# Shaping a nanobody against a Thermococcus protein

The target was the Nitrosopumilus output domain-containing protein from Thermococcus.

Target sequence: MMGEEILTILKGRYRFLRSVMDAIELTINRMGEESDPEKVYEIMKNFLGEFPTRRMLQEIADEKGLKIKVRTEEDAIAIIRHLQGL

Starting nanobody, numbered sequentially rather than by an antibody scheme: EVQLVESGGGVVQPGGSLRLSCAASGFTFSDYAMYWYRQAAGIERELIAYIDEDGDTDYVDSVKGRFTISRDNSENTMYLQMNSLRAEDTGLYYCARTLGPRGFATKFGIGIDHWGQGTLVTVSS

All structures and binding effects described here were predicted by computation, and none was measured in an experiment.

## The binder's CDR2 and CDR3 loops

Trial 1 combined Tyr59Met in the binder's CDR2 with Ala105Val in CDR3, and was predicted to be advantageous. Tyr59 had made a backbone hydrogen bond to target Arg54, whereas methionine only grazed target Phe51 and Arg54. Position 105 brushed target Pro52 before and after, and binder Lys107 lost a hydrogen bond to the backbone of target Asn46. These contacts did not explain the gain, but the pair was kept in the best design so far, the incumbent.

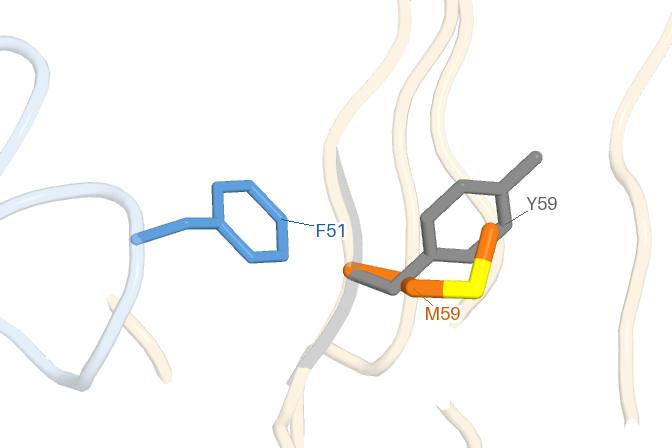
Tyr59Met beside target Phe51, with the old side chain in gray, the new one in orange and the target in blue. The close-ups each come from a single predicted structure, whose polar contacts are dashed; only those that persist from model to model count as bonds in the text.

In trial 2, Met59Tyr with Ile110Glu was predicted to be damaging. The restored tyrosine only skimmed the target, glutamate lay against target Phe16 as isoleucine had, and binder Lys107 regained its bond to target Asn46. Recovering that bond was evidently not enough, and neither replacement could be blamed alone.

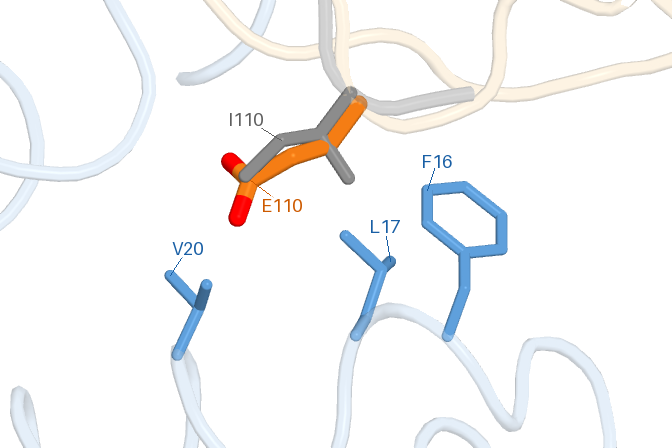
Ile110Glu near target Phe16, Leu17 and Val20.

Lys107Val, in trial 3, was predicted to be severely damaging. This CDR3 lysine had rested on target Gly49 and formed a backbone-to-backbone hydrogen bond with target Leu48. With valine, the binder could not be placed reliably. A side chain that branches so near the backbone may have disturbed the pairing.

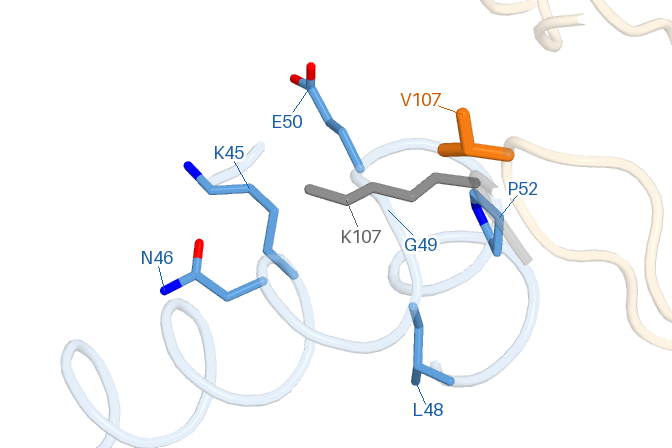
Lys107Val beside target Asn46, Leu48 and Gly49.

## Around target Arg55 and Phe16

Trial 4 made Phe104Met, which was predicted to be tolerated, with no clear gain or loss. The CDR3 ring had nestled among target Tyr14, Leu17, Pro52, Arg55 and Met56. Methionine kept Tyr14, Arg55 and Met56, while binder Thr106 and Ile110 picked up Leu17, perhaps compensating. The incumbent retained phenylalanine.

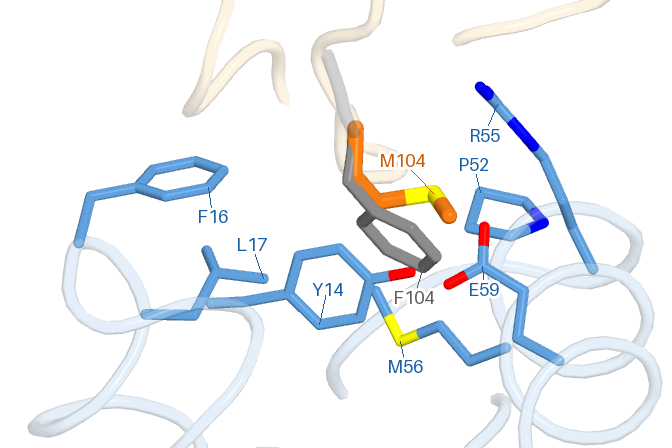
Phe104Met among target Tyr14, Leu17, Pro52, Arg55 and Met56.

Together, Tyr50Ile and Arg102Met were predicted to be damaging in trial 5. Tyr50 in CDR2 had leaned on target Phe51 and Arg55, while Arg102 in CDR3 scarcely reached target Tyr14. Losing the aromatic ring seemed the likelier cause, but the replacements came together and gave no dependable structure.

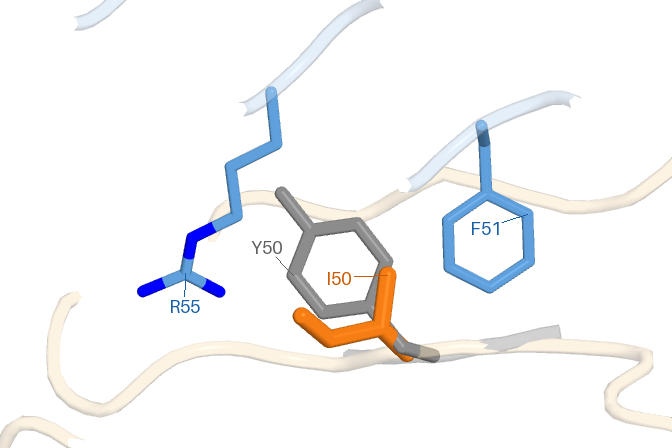
Tyr50Ile next to target Phe51 and Arg55.

Trial 6, Gly111Asp in CDR3, was predicted to be highly damaging. Glycine had only brushed target Phe16, and the variant's placement was uncertain. Aspartate may have crowded a charge against that ring, or the loop may have needed glycine's backbone freedom.

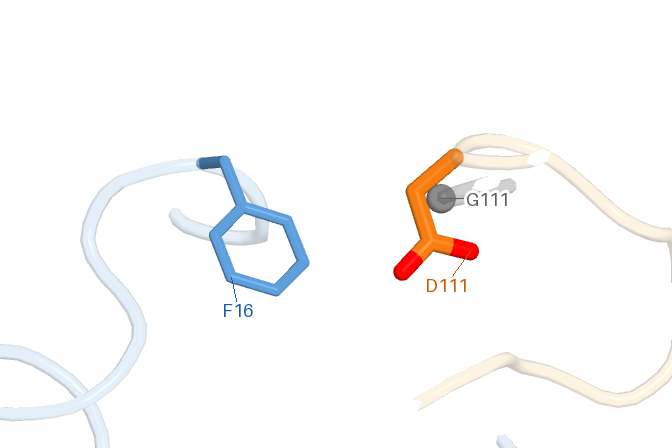
Gly111Asp near target Phe16.

For trial 7, Phe104Ala with Lys107Ser, the predicted effect was strongly damaging. Alanine removed the ring that had sat by target Tyr14 and Met56, and serine shortened the residue lying over target Gly49. No trustworthy arrangement emerged, plausibly because CDR3 had lost too much contact surface.

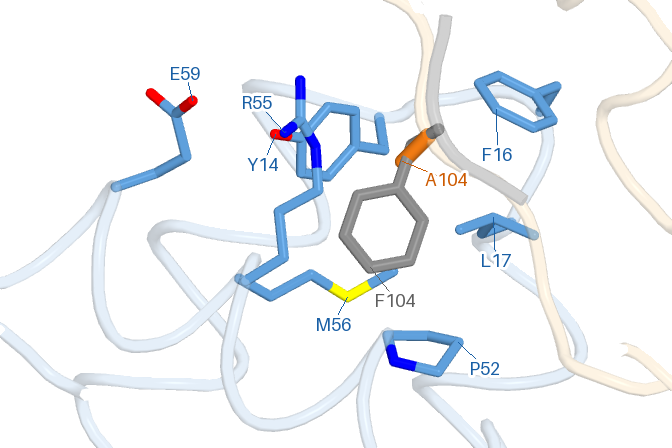
Phe104Ala among target Tyr14, Leu17, Pro52, Arg55 and Met56.

## Beside target Phe16, Leu17 and Val20

Trial 8 paired Tyr35Asn with Ile110Glu and was predicted to be advantageous. In CDR1, Tyr35 had grazed target Arg55, while asparagine made no lasting contact. Glu110 stayed against target Phe16 and also reached Val20. Glutamate's methylene groups can lie on a nonpolar patch while its charge stays in water, which may have suited this site. Yet it had also appeared in trial 2, so the credit belonged to the pair, and both entered the incumbent.

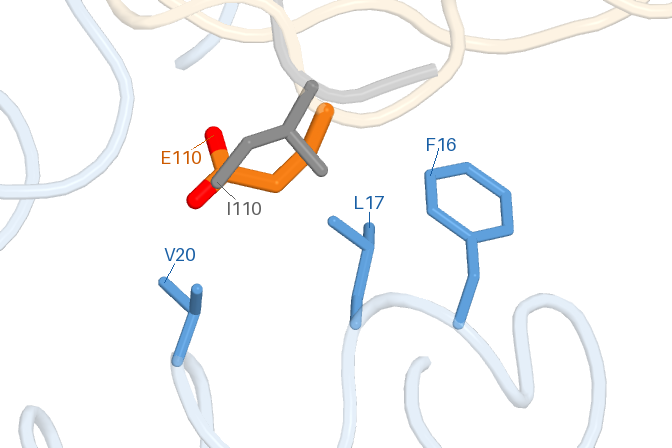
Ile110Glu alongside target Phe16, Leu17 and Val20.

Glu110Asp was predicted to be tolerated in trial 9, performing about as well as the incumbent. The shorter acid held on to target Phe16 but lost Val20, suggesting that the Val20 contact mattered little. Glutamate stayed.

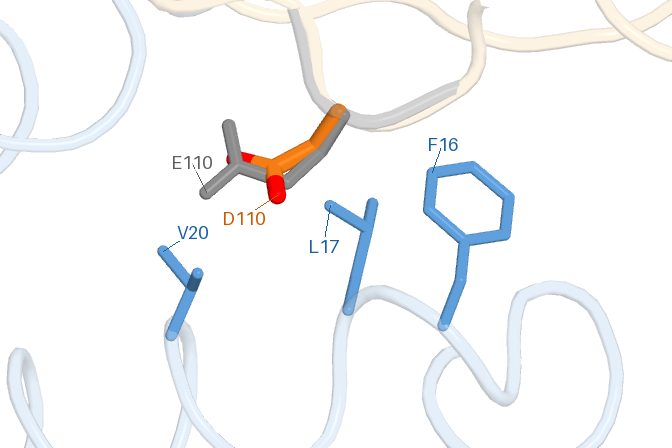
Glu110Asp facing target Phe16, Leu17 and Val20.

## Around target Phe51

In trial 10, Met59Tyr plus Arg102His was predicted to be damaging. Either residue at 59 just skimmed target Phe51, and histidine gave up arginine's faint touch on target Tyr14. Binder Val60 slipped off target Glu50, while binder Leu99 gained target Phe16. Restoring Tyr59 had now accompanied two setbacks, which hinted at a preference for methionine without isolating it.

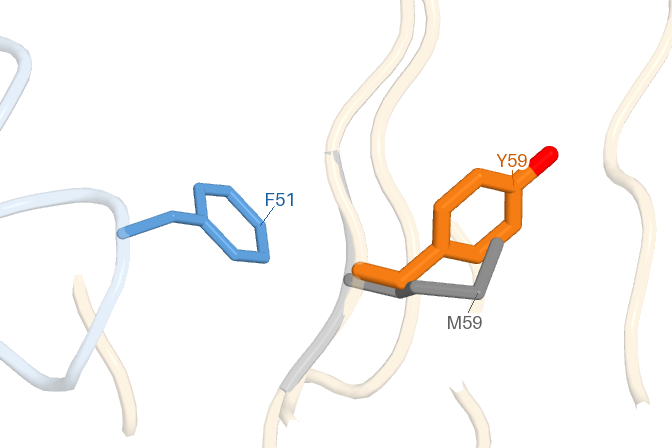
Met59Tyr beside target Phe51.

Trial 11 brought Met59Glu and Phe108Thr, a combination predicted to be severely damaging. Met59 had lightly touched target Phe51, as Phe108 in CDR3 had touched target Asn46 and Phe47. Such slight contacts did not explain the loss, and the new complex was too uncertain to interpret. The nonpolar side chains may have supported the binder's own shape.

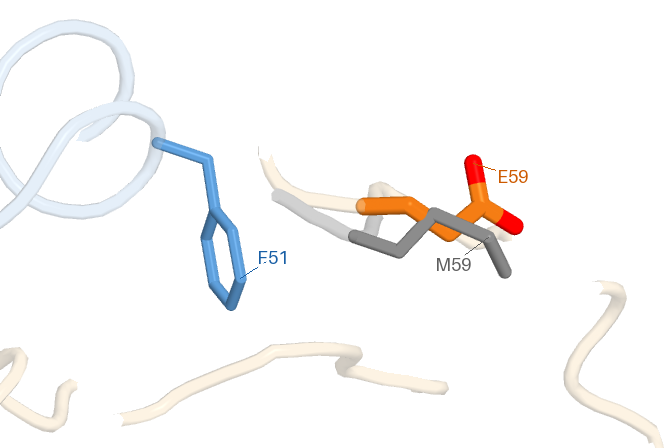
Met59Glu near target Phe51.

On its own, Tyr50Val was predicted to be strongly damaging in trial 12. Tyrosine had lain against target Phe51 and Arg55 and hydrogen-bonded to the arginine. Valine reached only Phe51, and binder Glu110 lost target Val20. As trial 5 had suggested, a branched nonpolar side chain seemed a poor substitute for a long ring with a hydroxyl tip.

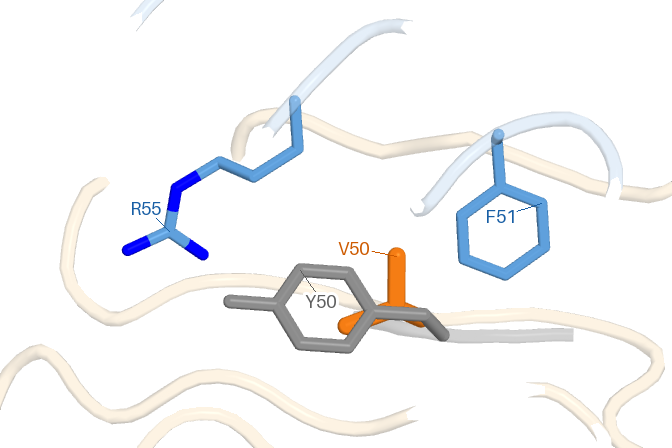
Tyr50Val facing target Phe51 and Arg55.

## Along the binder's CDR3

Trial 13 made Phe104Met again, and it was predicted to be advantageous. As before, methionine kept target Tyr14, Arg55 and Met56, released Leu17 and Pro52, and binder Thr106 took up Leu17. A flexible nonpolar chain may have fitted better with Asn35 and Glu110 now in the binder, though the contacts did not show why. Met104 joined the incumbent, a reminder that a replacement's value can depend on its background.

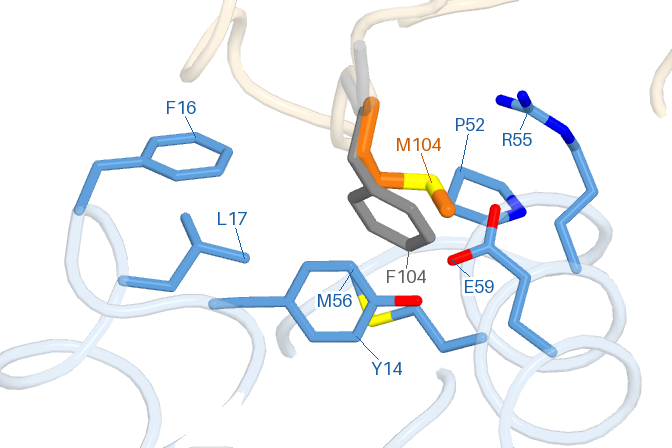
Phe104Met surrounded by target Tyr14, Leu17, Pro52, Arg55 and Met56.

Phe108Arg, in trial 14, was predicted to be damaging. Arginine lost the ring's glancing contact with target Asn46 and Phe47, although binder Asp58 gained a salt bridge to target Arg54. Taken with trial 11, this suggested that position 108 preferred a nonpolar or aromatic residue.

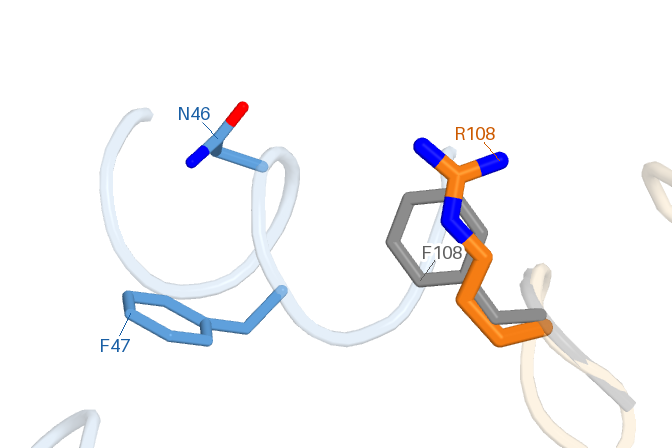
Phe108Arg near target Asn46 and Phe47.

Trial 15 restored starting residues with Met104Phe and Glu110Ile, and the predicted effect was damaging. Phenylalanine reclaimed target Leu17 and Pro52, and binder Thr106 lost Leu17. Glu110 had by now settled on target Leu17 and Val20, whereas isoleucine lay on Phe16 and Leu17. The result agreed with trial 13 but left the share of position 110 unresolved.

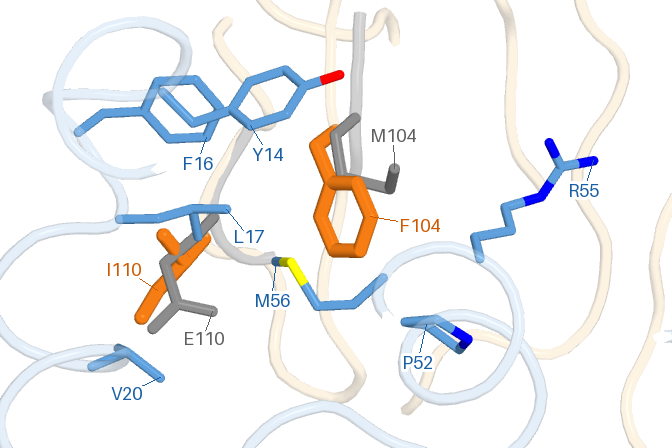
Met104Phe and Glu110Ile with target Tyr14, Phe16, Leu17, Val20, Pro52, Arg55 and Met56.

## The target's helical stretch from Leu48 to Met56

In trial 16, Asp58Tyr was predicted to be highly damaging. Both residues met target Phe51 from CDR2, but with tyrosine, binder Tyr50 no longer rested on target Arg55 and binder Val60 lost target Glu50 and Phe51. The bulky ring probably pushed its neighbors out of position.

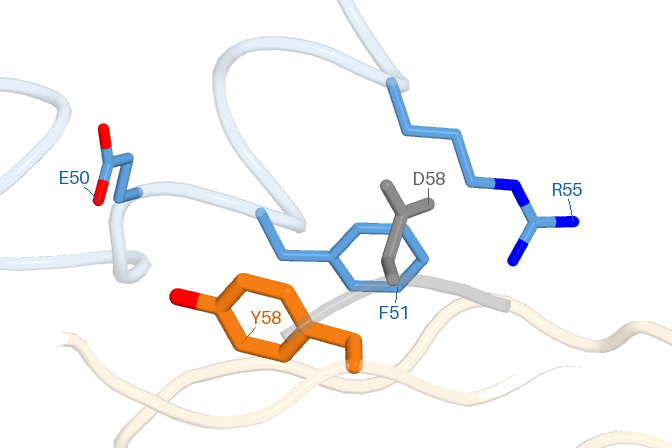
Asp58Tyr beside target Glu50, Phe51 and Arg55.

Met104Val with Lys107Gly, trial 17, was predicted to be severely damaging. Valine kept target Tyr14 and Met56 but not Arg55, and glycine kept the backbone bond to target Leu48 but lost Gly49. Binder Tyr50 lost its hydrogen bond to target Arg55, and binder Thr106 and Glu110 left target Leu17. New salt bridges, from binder Asp52 to target Arg55 and binder Asp58 to target Arg54, apparently could not offset the looser fit.

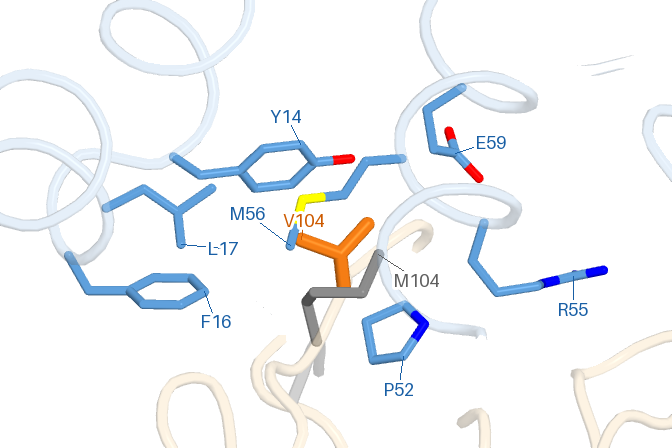
Met104Val among target Tyr14, Leu17, Arg55 and Met56.

## What this target wants from a binder

The best design came from trial 13 and carried Tyr35Asn, Tyr59Met, Phe104Met, Ala105Val and Ile110Glu. It was predicted to be far better than the start, with moderate confidence in its modelled interface.

Final sequence: EVQLVESGGGVVQPGGSLRLSCAASGFTFSDYAMNWYRQAAGIERELIAYIDEDGDTDMVDSVKGRFTISRDNSENTMYLQMNSLRAEDTGLYYCARTLGPRGMVTKFGEGIDHWGQGTLVTVSS

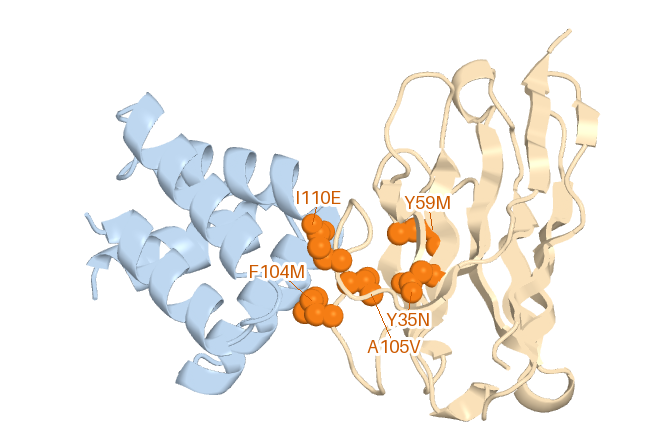
The final complex, with the target in pale blue, the binder in pale orange and side chains that differ from the start as orange spheres.

The predictions favored a binder that surrounded target Phe51 with Tyr50, Asp58 and the framework residues Leu47 and Val60. Position 50 did best with tyrosine, which also bonded to target Arg55, and position 58 with compact aspartate rather than a ring.

In CDR3, they favored a long nonpolar side chain at 104 against target Tyr14, Arg55 and Met56, with methionine ahead in the final background. Lysine was preferred at 107, along target Leu48 and Gly49, while either acid served at 110. Gly111, Phe108 and, less certainly, Met59 were worth keeping despite their light contacts.

The predictions argued against short or branched substitutes at 50 and 107, bulk at 58, aspartate at 111 and arginine at 108. They also gave no support to trading close packing for extra salt bridges.